# Mutations in a helical minibinder directed at a TnsA domain protein

The starting design was an 80-residue minibinder with three helices. It lay mainly with its first helix against the target, a TnsA endonuclease N-terminal domain-containing protein from Methylophilaceae.

Target sequence, possibly a single domain: MLSRKVVTRSGRGFRGYFPSKKLNRSVQFESLLERDAIKLFESSKEVVTYKEQPTIIYYYLDDIQKRYHPDFELVLQDGDIVHVEVKPSIHLTTIKLSVKYQAIAQSYFSRAETFVVLTENELRAGASLDLYQTLNNNNLNMGG

Starting design: MTEKEKIAILLALILRMKYQRMKKRAGEENEGIVEYLAKKRLRRFARRIVDDDDDDDDDEESSILRFMLSRFQQLLRRSQ

Predicted starting complex, target first:
């Protein structure tokens, strides 16, 4: 694990603490995108509470059992539990990570549990999503 | 993009993933019931997003609901 004291100007690898009202404590985040996610969990009345780094889950990749640590767990007003991964969308375009997260998602699906992945498309979306779709259409010749 | 719209996207995604699982268990014959339940839940979310439900915000709740429904349907079409 690289140094946790390094702060980059791009926000990638940025680490810090968010003063959570819902948890009545500080919550560590390891990227600005995670901080954006925490801000939304704090502002959403539907999210009763949350926590970082909940219990692990097991999943299978090529018949090998692996361990996965979700970034967050949410508890909703109706008692539903949601596990969350926060990842920049560009990281999900690699075959290795796409296959990994599909296997993780399948593990949640088989247990009737809810798993979501949040990217900048969800956390900063709206106009950004429309632009992303436009750019992808213009750039599909590059490897869509 | 407003803070309320970001919350709406978060909740629409959560609901999409939850109801995708319900749709698979229900089979095609029961998709109408699952869709009805999803719309009912989206309406509840939209109400909570409007916050303290100002008396003048019936149009805002309807606007948020339309936004969530549109986003929820886009997520259904985003097959990989």
């Amino acid at each position: 694990m690289l140094s946790r004291k390094v702060v980059t100007r791009s926000g990638r690898g940025f680490r810090g603490y968010f003063p959570s009202k819902k948890l009545n404590r500080s919550v560590q985040f390891e990227s600005l995108l995670e901080r954006d996610a925490i801000k939304l969990f704090e502002s959403s009345k539907e999210v009763v509470t949350y926590k970082e780094q909940p219990t692990i889950i097991y999943y299978y990749l090529d018949d090998i059992q692996k361990r996965y640590h979700p970034d967050f767990e949410l508890v909703l007003q109706d008692g539903d539990i949601v596990h969350v991964e926060v990842k920049p969308s560009i990281h999900l375009t690699t075959i290795k990570l796409s296959v990994k997260y599909q296997a993780i998602a399948q593990s949640y699906f088989s247990r009737a549990e809810t798993f979501v992945v949040l990217t900048e498309n969800e956390l900063r979306a709206g106009a950004s999503l429309d632009l992303y779709q436009t750019l992808n259409n213009n750039n599909l010749n590059m490897g869509g | 993009m407003t803070e309320k719209e970001k919350i709406a996207i978060l909740l629409a995604l959560i609901l999409r993933m939850k109801y995708q699982r319900m749709k698979k268990r229900a089979g095609e014959e029961n998709e109408g019931i699952v869709e009805y339940l999803a719309k009912k839940r989206l309406r509840r979310f939209a109400r909570r997003i409007v916050d303290d439900d100002d008396d003048d915000d019936d149009d805002e709740e309807s606007s948020i609901l339309r936004f969530m429904l549109s986003r929820f349907q886009q997520l259904l079409r985003r097959s990989q």

Along helix 1, binder L10, L13, I14 and M17 covered a hydrophobic surface formed by target L40, F41, V82, V116 and L118. Charged residues surrounded this patch. Binder K18 formed salt bridges with target D78 and D80, while R41 and R48 on helix 2 paired with target D78 and E46, respectively. From helix 3, binder R71 and R78 reached target E122.

All structures and binding changes were computed by prediction, and none was measured. Every mutation was in the binder, and each mutant was compared with the template, the best design up to that point.

## 1. E3->K

Taken alone, E3->K was predicted to bind far less tightly than the template. Binder E3, at the start of helix 1, had hydrogen-bonded to target S43, and the mutant could not be placed reliably on the target. Lysine reverses the charge and cannot accept a hydrogen bond, and either change may have mattered. E3 was retained.

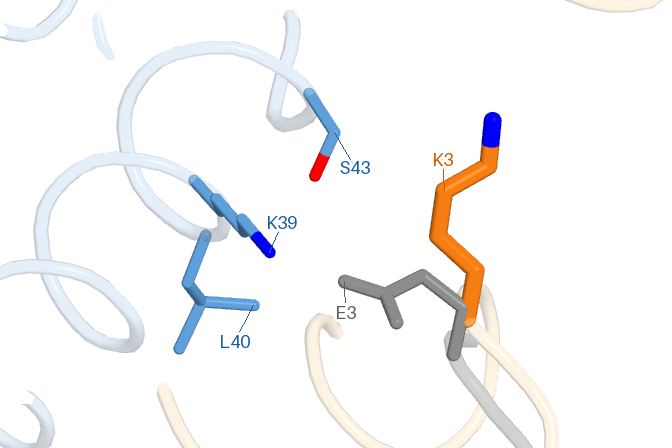
E3->K near target K39, L40 and S43, with the old side chain in gray, the new one in orange and target residues in blue. The close-ups each come from a single predicted structure, whose polar contacts are dashed; the text goes by what most predictions agree on, which may be fewer bonds.

## 2. L13->I

In the L13->I mutant, predicted recognition of the target was poorer. Leucine on helix 1 had rested against target V116. Isoleucine kept that contact and added target E122, and binder K18 newly touched target T114. The extra contacts did not explain the decline, although a beta-branched side chain generally suits a helix less well. The template kept L13.

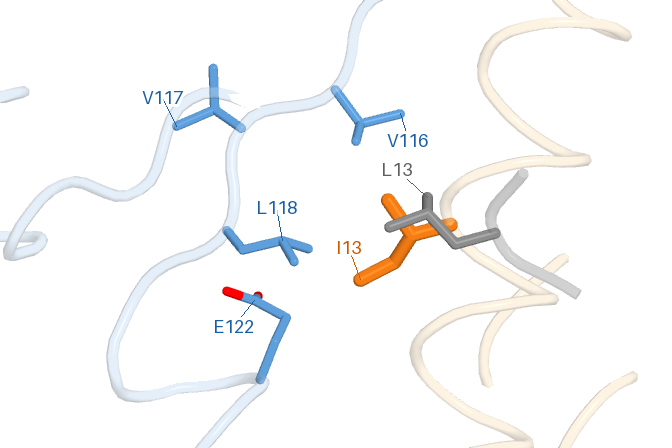
L13->I with target V116, V117, L118 and E122.

## 3. M17->I and R48->K

The pair M17->I and R48->K was of interest because it impaired modelled binding. On helix 1, I17 preserved methionine's contact with target V116 and added T114, while binder I9 gained target L131. On helix 2, K48 kept the salt bridge to target E46 and hydrogen-bonded to Q77, against which arginine had packed. These contacts offered no clear cause, and neither mutation was isolated or carried forward.

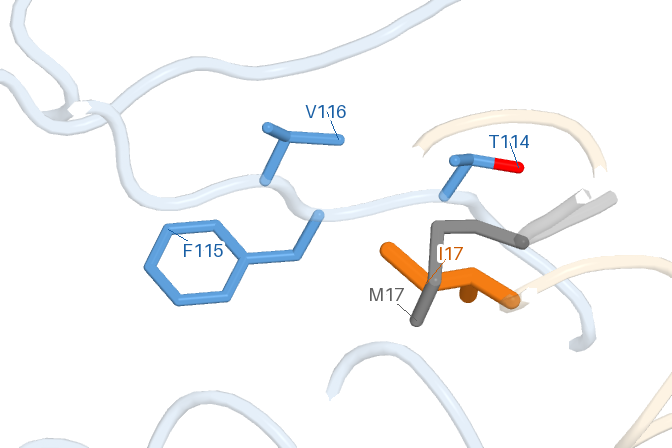
M17->I with target T114, F115 and V116.

## 4. L15->M

On its own, L15->M was expected to bind more tightly than the template. Neither leucine nor methionine at this helix 1 position made a persistent contact with the target, so the interface did not explain the gain. The more flexible methionine may have eased packing within the binder. This mutant became the template.

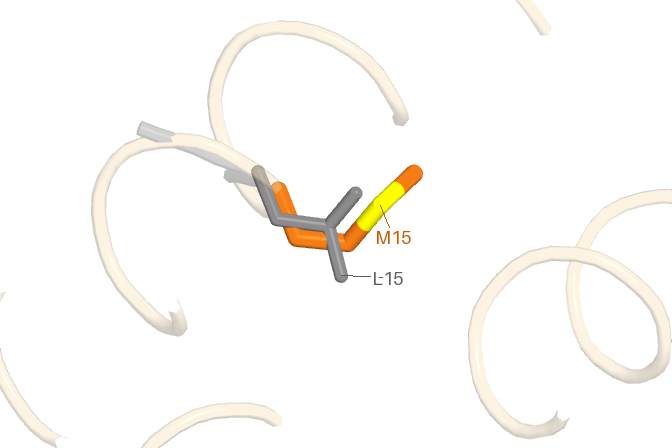
L15->M, with no target residue close enough to be drawn.

## 5. K6->R and K18->I

With K6->R and K18->I, both on helix 1, computed recognition of the target was better. In the template, K6 had hydrogen-bonded to the backbone of target L123, and arginine did the same. I18 gave up lysine's salt bridges to target D78 and D80 and only grazed D80 and T114. Binder R21 also lost its contacts with target F109 and E113.

The salt bridges at position 18 were evidently dispensable in this combination, but the contacts did not show which mutation helped. Both entered the template.

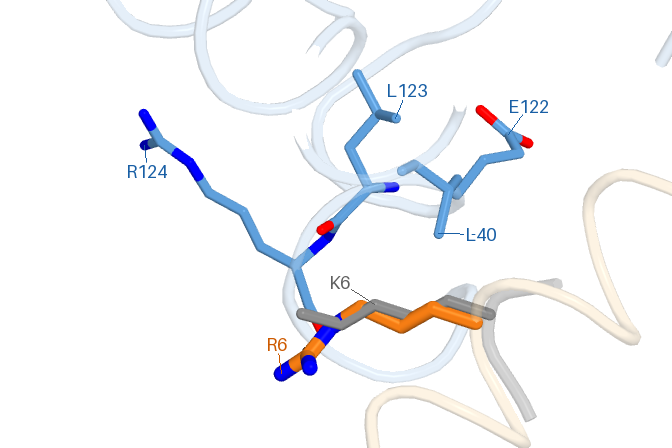
K6->R with target L40, E122, L123 and R124.

## 6. F45->D and L75->E

F45->D with L75->E merited attention because it severely impaired predicted binding. F45 on helix 2 had lain against target E46, whereas L75 on helix 3 had no lasting target contact. No dependable arrangement of the complex emerged. Removing the aromatic ring and placing an acid beside target E46 was a plausible cause, although the new charge on helix 3 could also have disturbed the binder. Both were discarded.

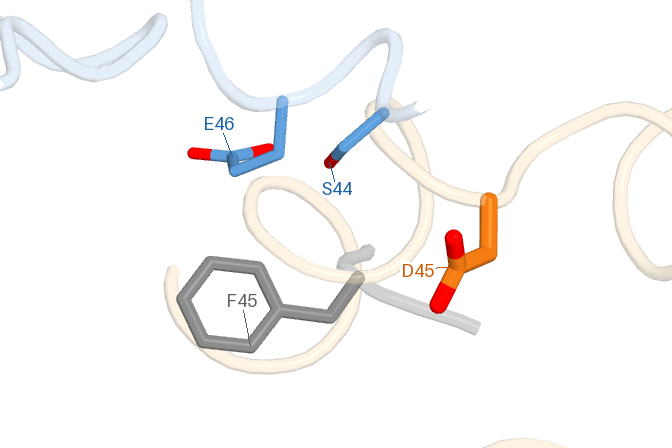
F45->D laid onto the template's pose, with target S44 and E46.

## 7. I14->P and R41->K

Taken together, I14->P and R41->K were predicted to weaken binding greatly. Binder I14 had packed against target V82, and R41 had formed salt bridges with target D78 and D80. The mutant's position on the target was uncertain. Proline lacks the backbone amide hydrogen needed in mid-helix and probably disrupted helix 1. Lysine preserved the charge at position 41, but its effect could not be separated. Neither was kept.

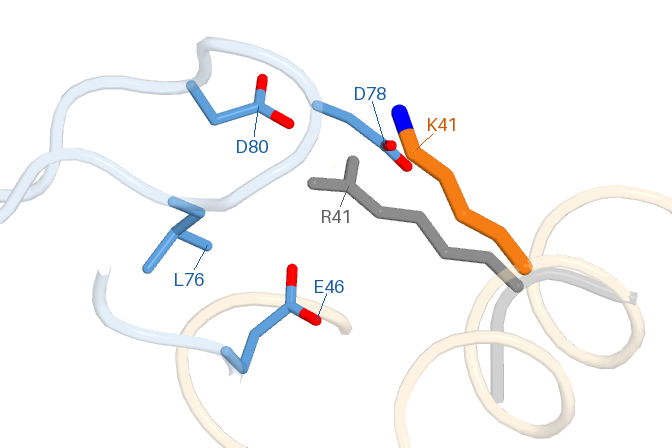
R41->K laid onto the template's pose, with target E46, L76, D78 and D80.

## 8. L11->K and R25->Y

In the mutant carrying L11->K and R25->Y, modelled recognition was much poorer. On helix 1, L11 had packed against target E46, and R25 had only brushed target A112. Although a lysine might in principle pair with that glutamate, no convincing binding mode was found. Loss of nonpolar packing at position 11 or of positive charge at position 25 could have been responsible. The template was unchanged.

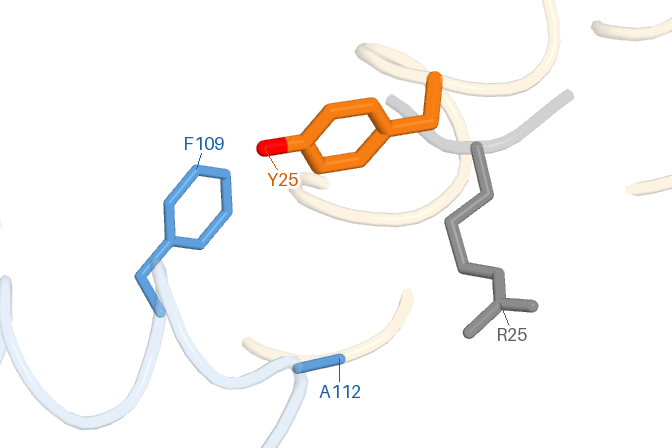
R25->Y laid onto the template's pose, with target F109 and A112.

## 9. K39->A

K39->A was informative because it left predicted binding about the same. Neither lysine nor alanine at this helix 2 position engaged the target consistently. The long, charged side chain therefore seemed dispensable, and alanine is well suited to a helix. With no clear gain, K39 stayed.

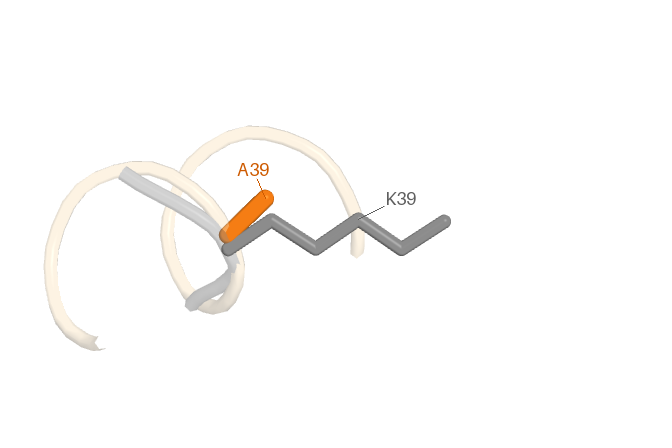
K39->A, with no target residue near enough to be shown.

## 10. R6->L and R16->H

As a pair, R6->L and R16->H were expected to give far weaker binding than the template. R6 had hydrogen-bonded to the backbone of target L123, while R16, further along helix 1, had no regular partner on the target. The complex could not be modelled with confidence. A leucine side chain cannot donate a hydrogen bond, which suggested position 6 as the cause without excluding the histidine. Both mutations were dropped.

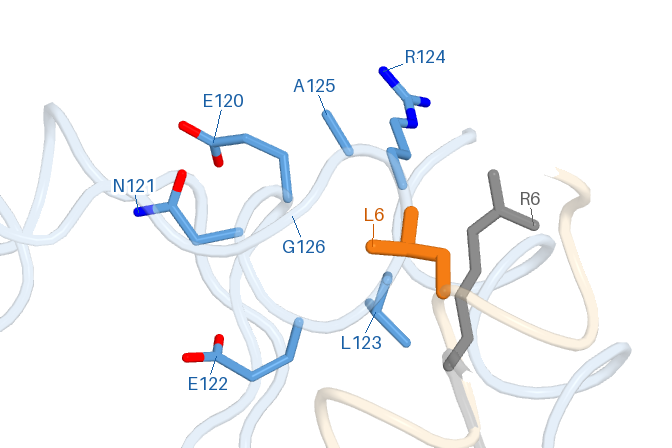
R6->L laid onto the template's pose, with target residues E120 to G126.

## 11. R48->F

In the R48->F mutant, predicted recognition was much poorer. R48 on helix 2 had formed a salt bridge with target E46 and leaned against Q77, and the mutant had no well-defined place on the target. Phenylalanine supplies bulk without charge or hydrogen bonding. Together with the milder decline of the earlier mutant containing K48, this suggested that the polar target loops here favored a basic residue. R48 was retained.

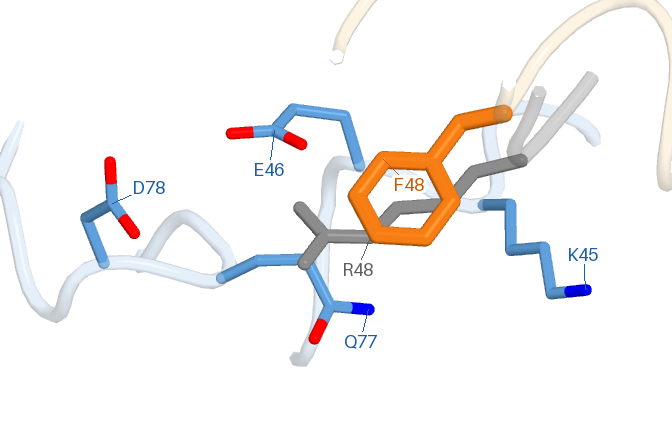
R48->F with target K45, E46, Q77 and D78.

## 12. Q74->A

Q74->A was worth noting because it hardly moved computed binding. Glutamine on helix 3 had made no stable target contact, while the backbone of A74 hydrogen-bonded to target Q133. That peripheral bond, which did not involve the new side chain, brought no evident benefit. The template kept Q74.

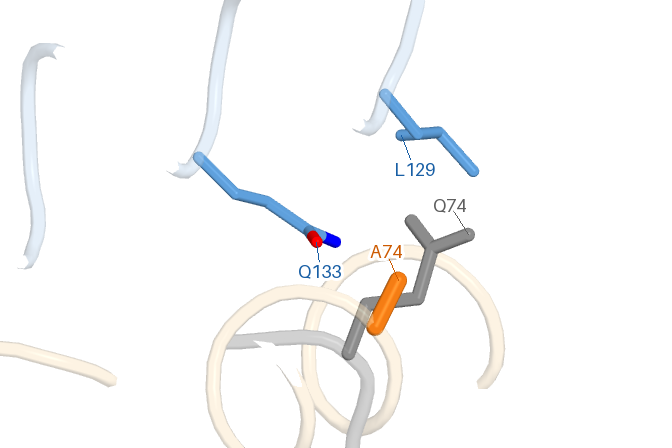
Q74->A with target L129 and Q133.

## 13. R21->N

Taken alone, R21->N was predicted to bind about as tightly as the template. Arginine, late in helix 1, had formed a salt bridge with target D80, packed against A112 and hydrogen-bonded to T114. Asparagine lost the salt bridge, kept the other contacts and added a hydrogen bond to the backbone of target E113. Binder K24 also bonded to the backbone of target F109. These new bonds may have offset the lost charge pair. The mutation was not adopted.

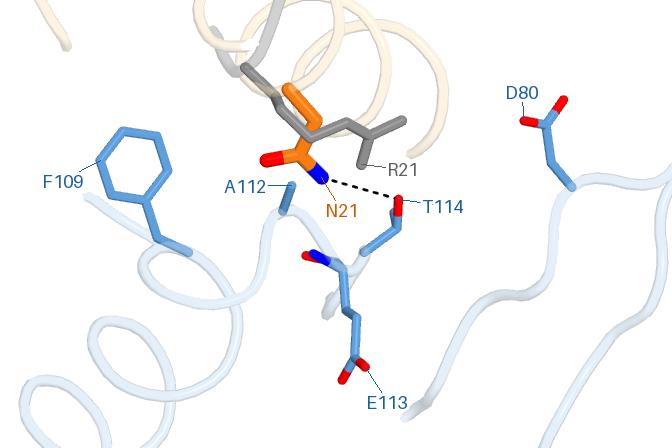
R21->N with target D80, F109, A112, E113 and T114.

## 14. F45->L

In the F45->L mutant, modelled recognition was far poorer. The phenylalanine on helix 2 had packed against target E46, and with leucine no trustworthy complex was obtained. Hydrophobic character alone thus appeared insufficient. The size or flat face of the ring may have been needed, which would also fit the earlier mutant containing D45. F45 remained.

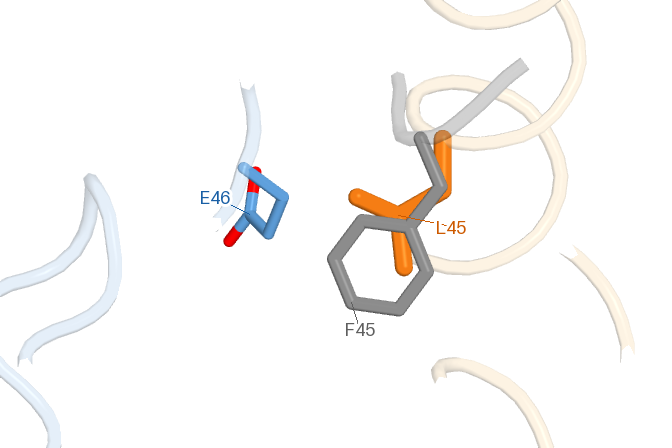
F45->L with target E46.

## 15. R6->V and Q20->K

R6->V with Q20->K was of interest because it sharply impaired predicted binding. On helix 1, R6 had hydrogen-bonded to the backbone of target L123, and Q20 had rested on target F109. The mutant's placement was unresolved. Valine, like leucine before it, removed a long, basic side chain from position 6, but each came with a second mutation, so that explanation remained tentative. Neither change was carried forward.

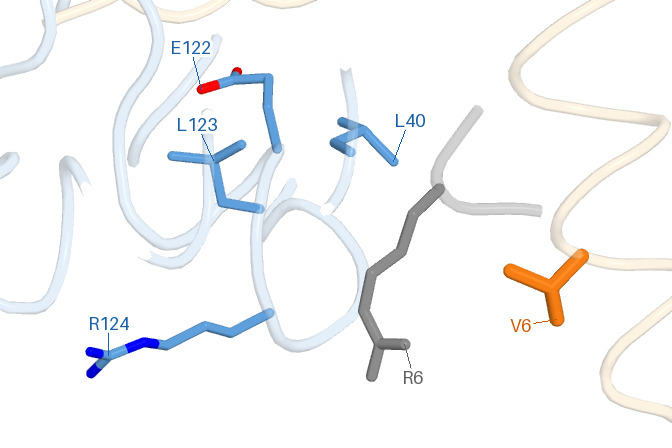
R6->V laid onto the template's pose, with target L40, E122, L123 and R124.

## 16. L10->M

By itself, L10->M was expected to bind more tightly than the template. Methionine on helix 1 packed against target L40, F41 and L118, as leucine had, and its longer, unbranched chain may have fitted this hydrophobic patch better.

Other contacts shifted too. Binder R6, R21 and K24 gained packing against target L40, E113 and A112, respectively, while the hydrogen bonds from binder R6 to target L123 and from binder R21 to target T114 were lost. This mutant became the template.

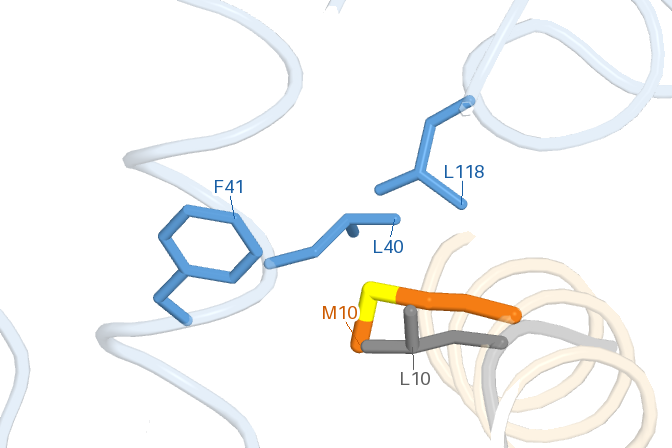
L10->M with target L40, F41 and L118.

## 17. R66->Q

In the R66->Q mutant, computed recognition was much poorer. Neither residue at this helix 3 position touched the target consistently, so the contacts gave no explanation. Arginine may have supported the binder's own structure, perhaps by offsetting the acidic stretch that precedes it. R66 was retained.

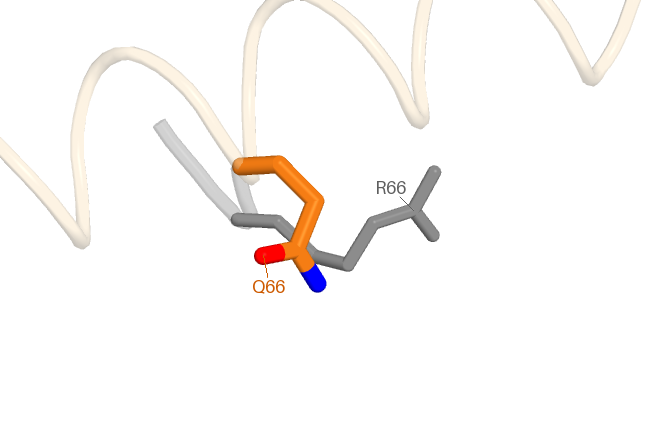
R66->Q, with no target residue close enough to appear.

## 18. R41->L

R41->L merited attention because it greatly impaired predicted binding. R41 on helix 2 had formed salt bridges with target D78 and D80, and the mutant could not be positioned with any certainty. Leucine is shorter and uncharged, so it probably left this acidic patch without an important partner. The mutation was discarded.

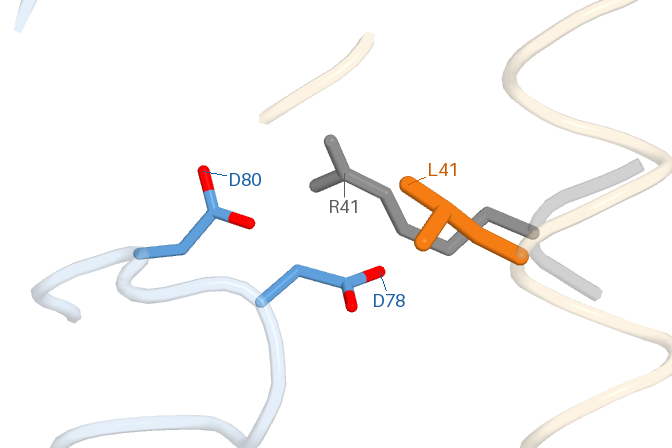
R41->L laid onto the template's pose, with target D78 and D80.

## Final design and target preferences

The best design carried K6->R, L10->M, L15->M and K18->I. It was predicted to bind far better than the starting design, with a confidently modelled interface.

Final design: MTEKERIAIMLALIMRMIYQRMKKRAGEENEGIVEYLAKKRLRRFARRIVDDDDDDDDDEESSILRFMLSRFQQLLRRSQ

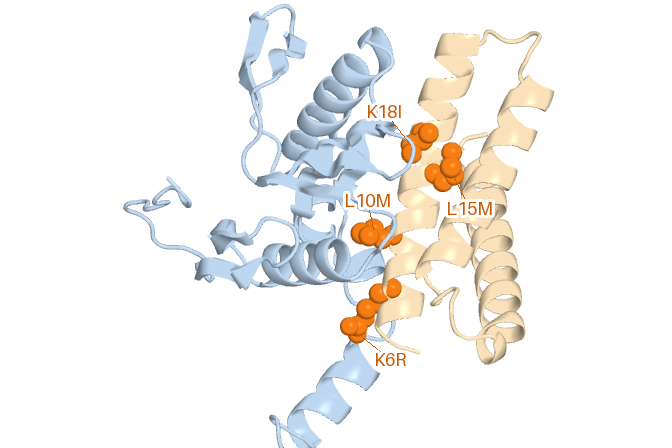
The final complex, with the target in pale blue, the binder in pale orange and the side chains that differ from the start as orange spheres.

The predictions favored a continuous helix 1 with nonpolar side chains over the target's hydrophobic surface. Binder M10 met target L40, F41 and L118, binder I14 met target V82, and binder L13 and M17 met target V116. Methionine was preferred to leucine at positions 10 and 15, and leucine to isoleucine at 13. Near the start of the helix, the favored design had glutamate at position 3 for target S43, and arginine at 6, which finally lay against target L40 and R124 and hydrogen-bonded to the A125 backbone. Positive charge appeared optional at binder positions 18, 21 and 39.

On helix 2, the predictions favored arginine at position 41 for target D78 and D80, arginine at 48 for target E46, and phenylalanine at 45 against that same glutamate. They argued against making those arginines nonpolar, removing the ring at 45, reversing the charge at 3 and, less directly, putting proline in helix 1 or an aliphatic residue at 6. They also favored keeping binder R66, despite its lack of a lasting contact with the target.